# Fitting a nanobody to a Nitrosopumilales response regulator

The surface this nanobody covered was mostly helix, a strip of hydrophobic side chains bordered by charged residues and loops. It belonged to a response regulator from Nitrosopumilales, possibly just one domain of that protein. All structures and binding outcomes here were computed, and none was tested experimentally.

Target sequence: MNSQSSSSQITAIIIDDDKGITTVFREYLQIHGITTLGIGHDGKSAVELYQKTKPDIVFLDVIMQDYDGFYGLEKIKQFDPNAQVIMVTADITRDTHDRLVSLGANMIIHKPFEIEEILMVINRITQLEVIHN

Starting nanobody: QVQLQESGGGLVQAGGSLRLSCAASGRISSDAAMGWFRQAPGTEREFVAAISRKYGTTYYADSVKGRFTISIDKAKNTVYLQMNSLKPEDTAVYYCAAFELDDDGVVTNYWGQGTQVTVSS

A model of the two together, with the target as the first chain:
Amino acid sequence: MNSQSSSSQITAIIIDDDKGITTVFREYLQIHGITTLGIGHDGKSAVELYQKTKPDIVFLDVIMQDYDGFYGLEKIKQFDPNAQVIMVTADITRDTHDRLVSLGANMIIHKPFEIEEILMVINRITQLEVIHN
Amino acid sequence: QVQLQESGGGLVQAGGSLRLSCAASGRISSDAAMGWFRQAPGTEREFVAAISRKYGTTYYADSVKGRFTISIDKAKNTVYLQMNSLKPEDTAVYYCAAFELDDDGVVTNYWGQGTQVTVSS
């Protein structure tokens, strides 16, 4: 039986200081039916975009100038404890992992990664939210 | 404005190699990414590879990882896709793309006209 609920389009924001790559990810997500509601390049814009757009998913890079991903994660979770925030980092240290977990990160992707990992993480999060897509 | 011109497509036997080139005319931001997408008849356009101009970071689709290599020559404003161990399922029109985010937060995608790659068994 292939009955599935009428799905709303999954929405995301992408926060990474590598501006060109964020637009590649936006294009990739769009091809797969995921709408990008905003793109930002630091933790402050992450908070502002989350408050403005209320996306289903946040992709948030950890290492950024001035307002980093720890700042963005903490402030987003303070604003909305139910936010689904996927952290992206090249830092594989235990300290960074533990800090992200303590701040409420929902998933952590380590660089380098294959582009399809973005979809796999989205599917894991949305399956935890009860879906048949 | 930026114009992208692909070259290097053609007919090749399975197991063979091709190298695609994409020359960009005009000014591309140092922050831009460049890459390749492909589309076979009756399918949606799919991601192949991308490279960050600023950081040199590369990303690949799983189906091409280990067989394809993206690279960039910033001085020539040209991105390359080296395609090895080609399979019939790699047959598609390959599109070069450039991706910019301007100072106003506006995303601009530039696309080439595409070059046909045909891999025969």

Residues are numbered sequentially along each chain, not by an antibody scheme. The binder met the target with its three CDR loops and part of its framework, and every change below was made in the binder.

## Step 1: Leu101Ile

Carrying Leu101Ile, the binder was predicted to bind about as well as the starting design. In CDR3, leucine had rested against the target's Lys19. Isoleucine, the same size but branched nearer the backbone, kept that contact and also reached Thr23 and Ile39. The wider reach brought no clear benefit, so leucine stayed.

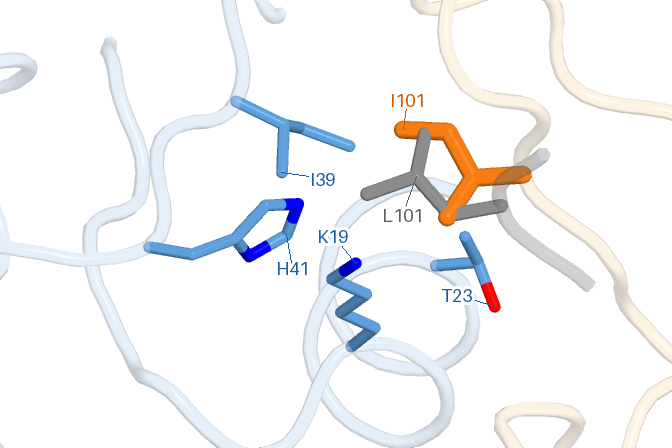
Leu101Ile beside the target's Lys19, Thr23, Ile39 and His41, with the old side chain gray, the new one orange and target residues blue. Throughout, dashed lines are the polar contacts of just the one model drawn; some don't hold up in repeat predictions, and the text doesn't count them.

## Step 2: Thr108Ser

Thr108Ser made predicted binding stronger. Neither threonine nor serine at this CDR3 position held a steady contact with the target, so the contacts did not explain the gain. Removing a methyl group may have let the loop settle differently. This variant became the best design so far.

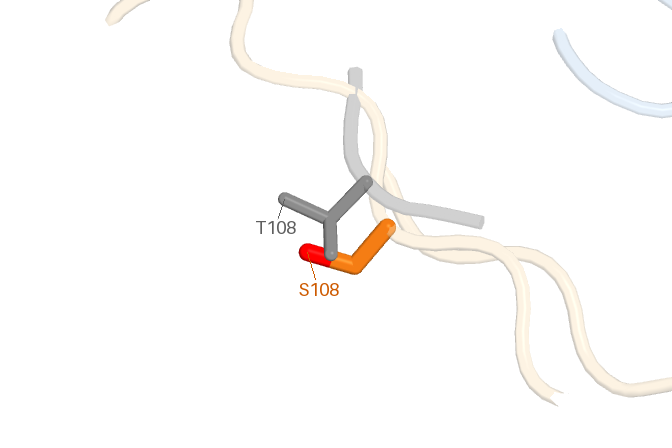
Thr108Ser, with no target residue near enough to be drawn.

## Step 3: Phe99Gln

Phe99Gln, compared with the best design so far, was predicted to reduce affinity sharply. The CDR3 phenylalanine had lain across the target's Thr23, Val24 and Glu27, and with glutamine the binder could not be placed reliably. A flexible, polar amide was probably a poor substitute for a broad ring over this helix. Phenylalanine stayed.

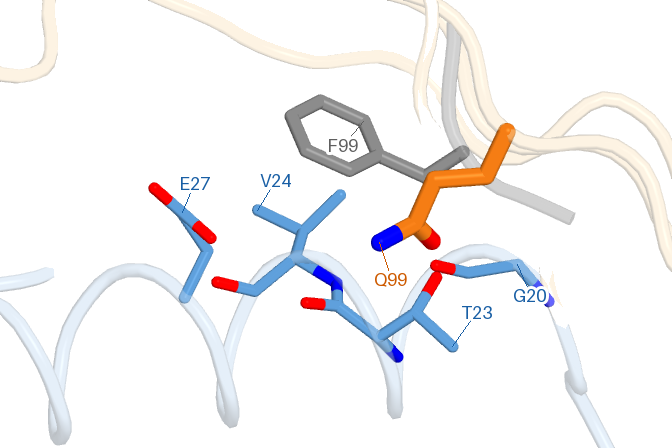
Phe99Gln laid onto the earlier design's pose, near the target's Gly20, Thr23, Val24 and Glu27.

## Step 4: Tyr59Phe

Introducing Tyr59Phe greatly lowered the binder's predicted affinity. In CDR2, tyrosine had nestled against the target's Ile21, Phe25 and Phe113. Phenylalanine should suit such hydrophobic neighbours, yet the variant had no dependable binding arrangement and was dropped. Only the hydroxyl had been removed, and the contacts did not reveal why it mattered.

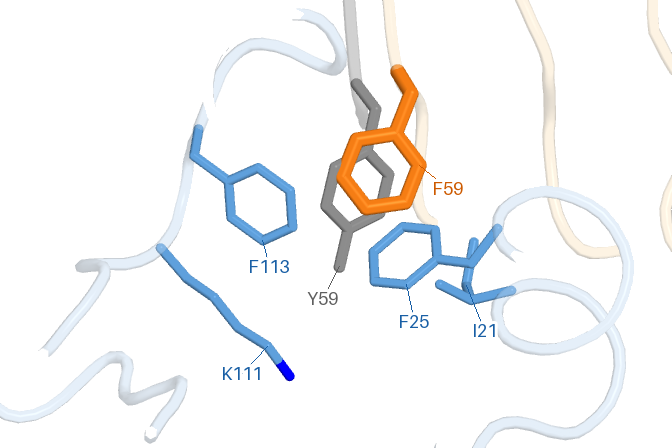
Tyr59Phe among the target's Ile21, Phe25, Lys111 and Phe113.

## Step 5: Phe99Leu

Set against the best design so far, the Phe99Leu variant ranked lower for predicted binding. Leucine kept the ring's contacts with the target's Thr23 and Val24 but lost Glu27. The setback was milder than with glutamine, suggesting that hydrophobic character did part of the job and the ring's reach did the rest. Phenylalanine was retained.

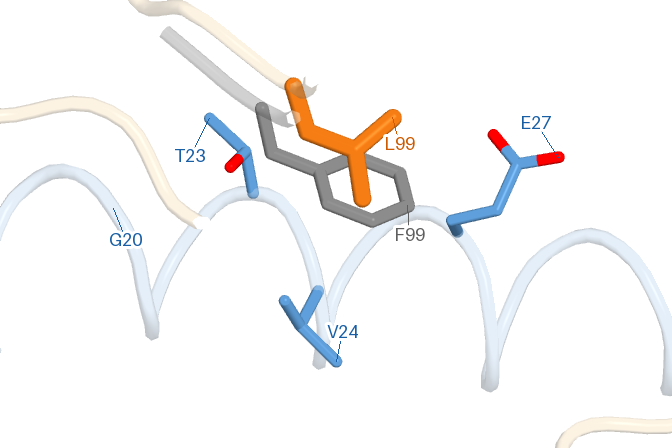
Phe99Leu facing the target's Gly20, Thr23, Val24 and Glu27.

## Step 6: Ser52Arg

With Ser52Arg, the binder was expected to hold the target far less tightly. This CDR2 serine had hydrogen-bonded to the target's Asp18 while touching Ile21. Arginine can pair with aspartate, but here it left the binder's position uncertain, perhaps because it was too long for a space that fitted serine. The change was discarded.

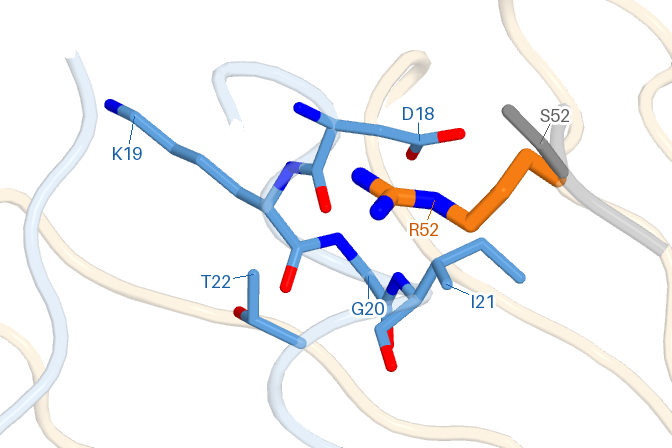
Ser52Arg superimposed on the earlier design's pose, beside the target's Asp18, Gly20 and Ile21.

## Step 7: Ala33Thr

Carrying Ala33Thr, the nanobody was predicted to be a much weaker binder. The CDR1 alanine had sat against the target's Gly20 and Ile21, and threonine gave no trustworthy complex. Because glycine has no side chain, a partner can approach very closely, which probably left little room for a branched residue. Alanine stayed.

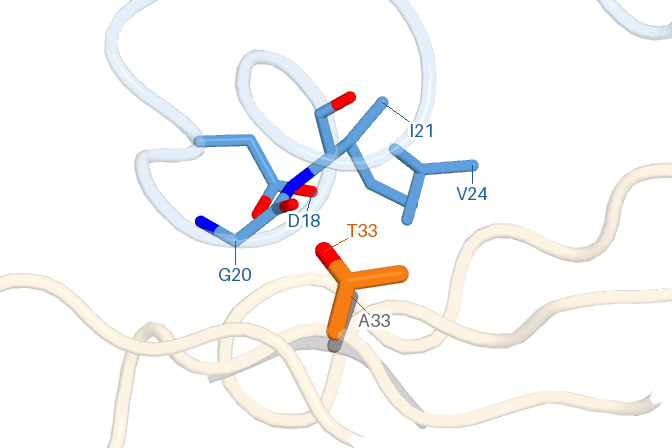
Ala33Thr laid onto the earlier design's pose, near the target's Asp18, Gly20, Ile21 and Val24.

## Step 8: Tyr55Leu

Tyr55Leu made predicted binding much weaker. In the best design so far, this CDR2 tyrosine leaned on the target's Asp18 and hydrogen-bonded to Asp17. The leucine variant could not be positioned with confidence and was set aside. A purely hydrocarbon side chain cannot make that bond and likely suited the acidic loop poorly.

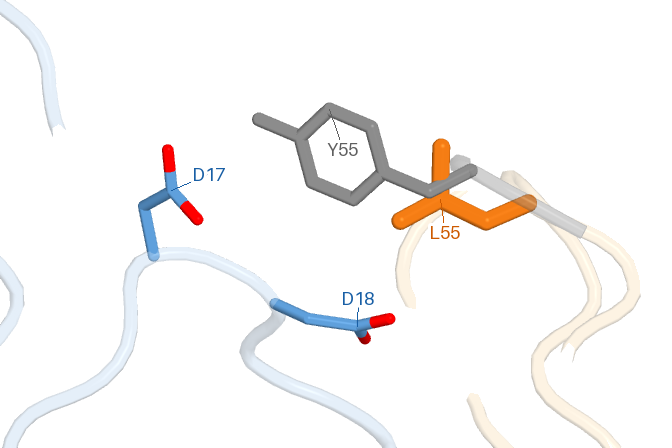
Tyr55Leu next to the target's Asp17 and Asp18.

## Step 9: Ser52Tyr

Ser52Tyr was predicted to cut affinity steeply relative to the best design so far. Tyrosine offered a hydroxyl, as serine had, but at the far end of a large ring. No reliable complex emerged, plausibly because the ring could not fit where serine had met the target's Asp18 and Ile21. Serine was kept.

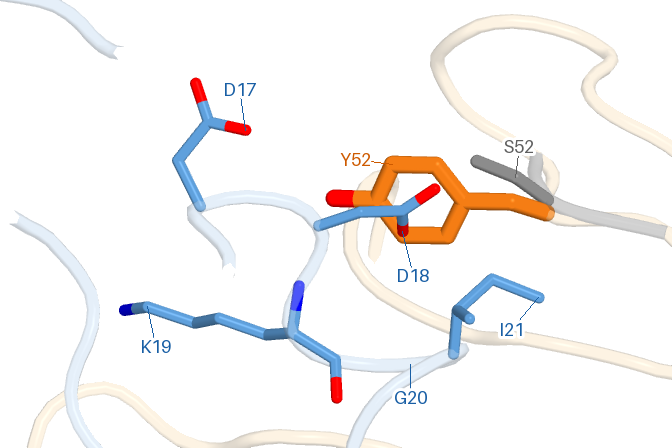
Ser52Tyr superimposed on the earlier design's pose, alongside the target's residues Asp17 to Ile21.

## Step 10: Ser52Ile

Introducing Ser52Ile lowered the binder's computed affinity by a wide margin. Isoleucine might have complemented the target's Ile21, but it could not reproduce serine's hydrogen bond to Asp18, and the binding arrangement was again uncertain. Charged, aromatic and aliphatic replacements had now fared alike, pointing to their shared bulk as the likely problem. Serine remained.

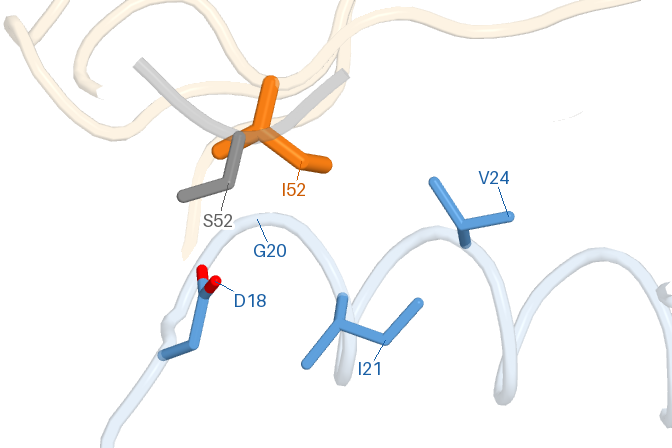
Ser52Ile near the target's Asp18, Gly20, Ile21 and Val24.

## Step 11: Tyr59Arg

Measured against the best design so far in the predictions, the Tyr59Arg variant ranked far lower for binding. It put a flexible, charged side chain where the ring had met the target's Ile21, Phe25 and Phe113, and no convincing complex resulted. Charge may have suited that patch badly, though neutral phenylalanine had also fallen short. Tyrosine stayed.

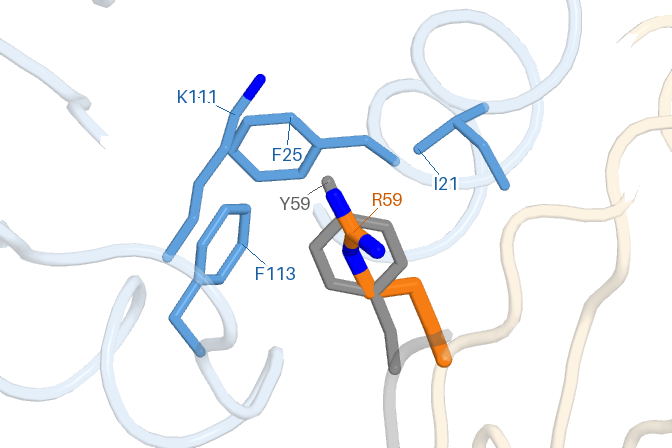
Tyr59Arg among the target's Ile21, Phe25, Lys111 and Phe113.

## Step 12: Val107Pro

With Val107Pro, the binder was expected to grip the target much more tightly. In CDR3, valine had touched the target's Thr23 and Arg26. Proline kept only Arg26, and the binder's Leu101 also lost a contact with Thr23, so added contact could not explain the gain. Proline restricts the backbone and may have held the loop in a favorable shape. This variant, which also carried Ser108, became the best design so far.

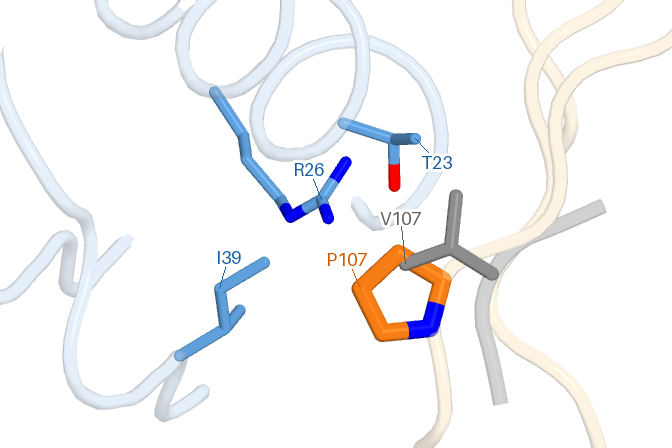
Val107Pro beside the target's Thr23, Arg26 and Ile39.

## Step 13: Asp31Ser

Carrying Asp31Ser, the binder was predicted to perform much like the best design so far. Serine gave up the CDR1 aspartate's contact with the target's Lys19 but preserved the backbone-to-backbone hydrogen bond with Gly20. That bond needs no particular side chain, which may explain the tolerance. With nothing gained, aspartate stayed.

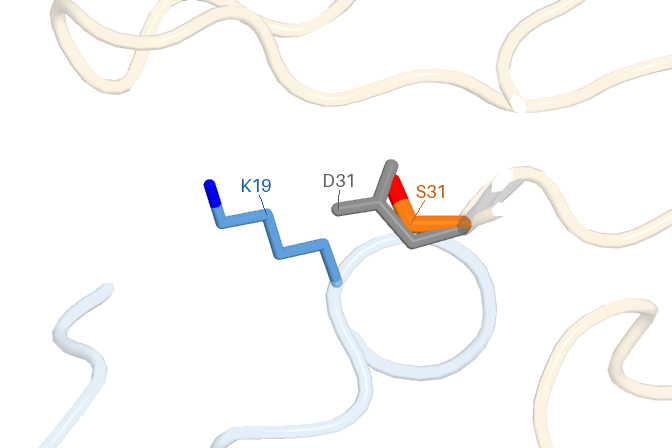
Asp31Ser next to the target's Lys19.

## Step 14: Tyr59Met

Tyr59Met made modelled binding far weaker. Methionine still touched the target's Ile21 and Phe113, but traded Phe25 for Ile115.

The interface shifted elsewhere too. The binder's Asp31 gained a salt bridge with Lys19, and its Thr57 hydrogen-bonded to Asp18 and met Ile21. Meanwhile, the binder's Ala33 lost Ile21, its Phe37 lost Glu27, and its Tyr55 lost the bond to Asp17. Tyrosine may therefore have helped seat the whole binder, and it was retained.

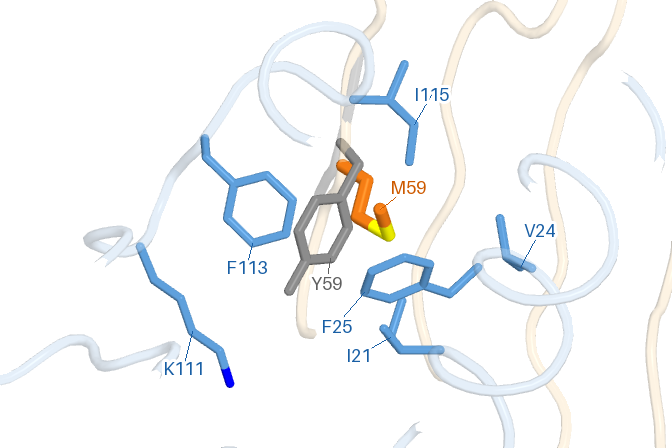
Tyr59Met surrounded by the target's Ile21, Val24, Phe25, Lys111, Phe113 and Ile115.

## Step 15: Pro107Arg

Pro107Arg, compared with the best design so far, was predicted to reduce affinity greatly. Arginine kept proline's contact with the target's Arg26 and added Thr23, but brought two positive charges close together. Repulsion and the loss of proline's rigidity could both have contributed. Proline stayed.

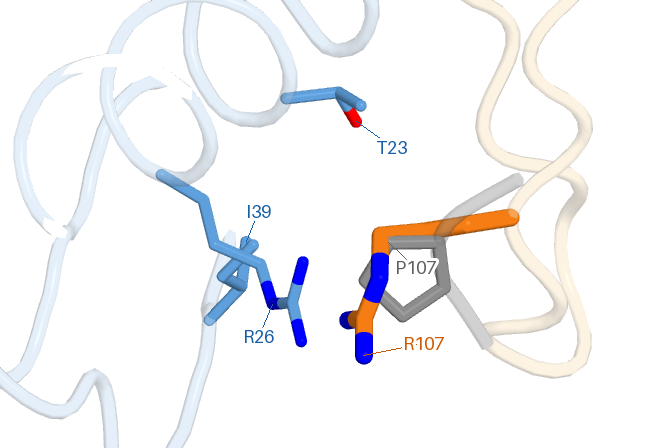
Pro107Arg facing the target's Thr23, Arg26 and Ile39.

## Step 16: Ser52Arg

Introducing Ser52Arg, this time into the design with Pro107, again lowered predicted affinity sharply. Where serine had bonded to the target's Asp18 and touched Ile21, arginine left the binder without a credible placement. The altered CDR3 apparently did nothing to relieve the suspected crowding at CDR2, and serine was kept.

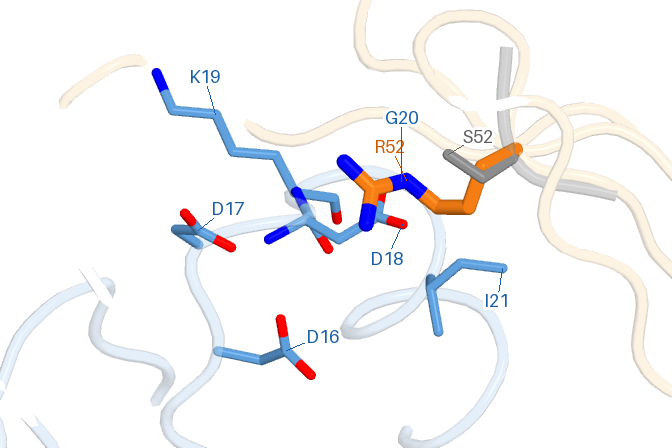
Ser52Arg laid onto the earlier design's pose, alongside the target's residues Asp16 to Ile21.

## Step 17: Asn109Ser

Beside the best design so far, the Asn109Ser variant ranked about equally for predicted binding. The CDR3 asparagine had hydrogen-bonded to the target's Glu27. The shorter serine only grazed Glu27 and Thr23, while the binder's Pro107 picked up a contact with Thr23. Either the bond contributed little or the new contact offset its loss. Asparagine stayed.

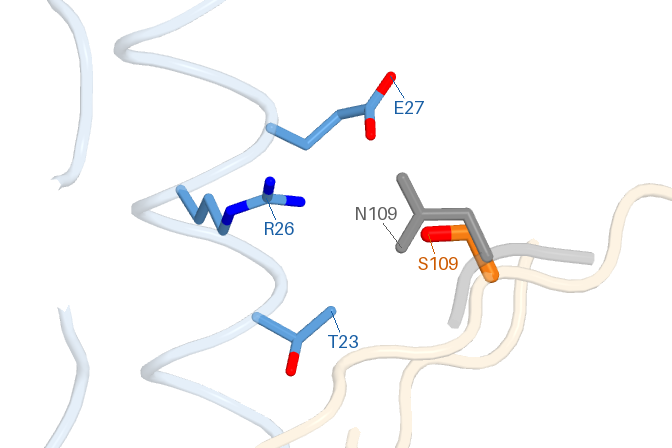
Asn109Ser near the target's Thr23, Arg26 and Glu27.

## The resulting design

The best design overall was Val107Pro + Thr108Ser. It was predicted to bind far better than the starting nanobody, with a confidently modelled interface.

Final nanobody: QVQLQESGGGLVQAGGSLRLSCAASGRISSDAAMGWFRQAPGTEREFVAAISRKYGTTYYADSVKGRFTISIDKAKNTVYLQMNSLKPEDTAVYYCAAFELDDDGVPSNYWGQGTQVTVSS

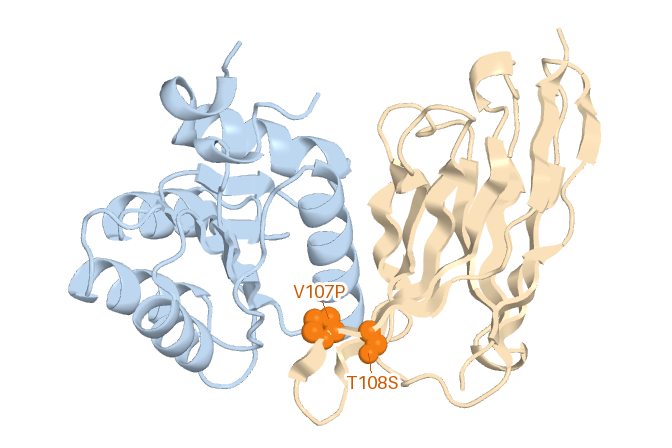
The whole complex, with the target pale blue, the binder pale orange and the changed side chains, Pro107 and Ser108, as orange spheres.

## What this target wants from a binder

The predictions favored aromatic cover for the target's hydrophobic strip: the binder's Tyr59 against Ile21, Phe25 and Phe113, and its Phe99 across Thr23, Val24 and Glu27. Near the target's Gly20 and Ile21, they favored the small Ala33 and Ser52. The binder's Ser52 and Tyr55 supplied hydrogen bonds to the acidic loop, at Asp18 and Asp17 respectively.

The framework contributed too, though it was never varied. Its Phe37, Phe47 and Trp111 covered more of the helical surface, Tyr60 made a backbone hydrogen bond with the target's Ile115, and Lys65 formed a salt bridge with Glu114.

In CDR3, the predictions favored proline at 107 and serine at 108, possibly for loop shape, while binder positions 31, 101 and 109 each tolerated the one alternative tried. They argued against added bulk at 33 or 52, against giving up the native aromatic residues at 55, 59 or 99, and against a positive charge at 107 beside the target's Arg26.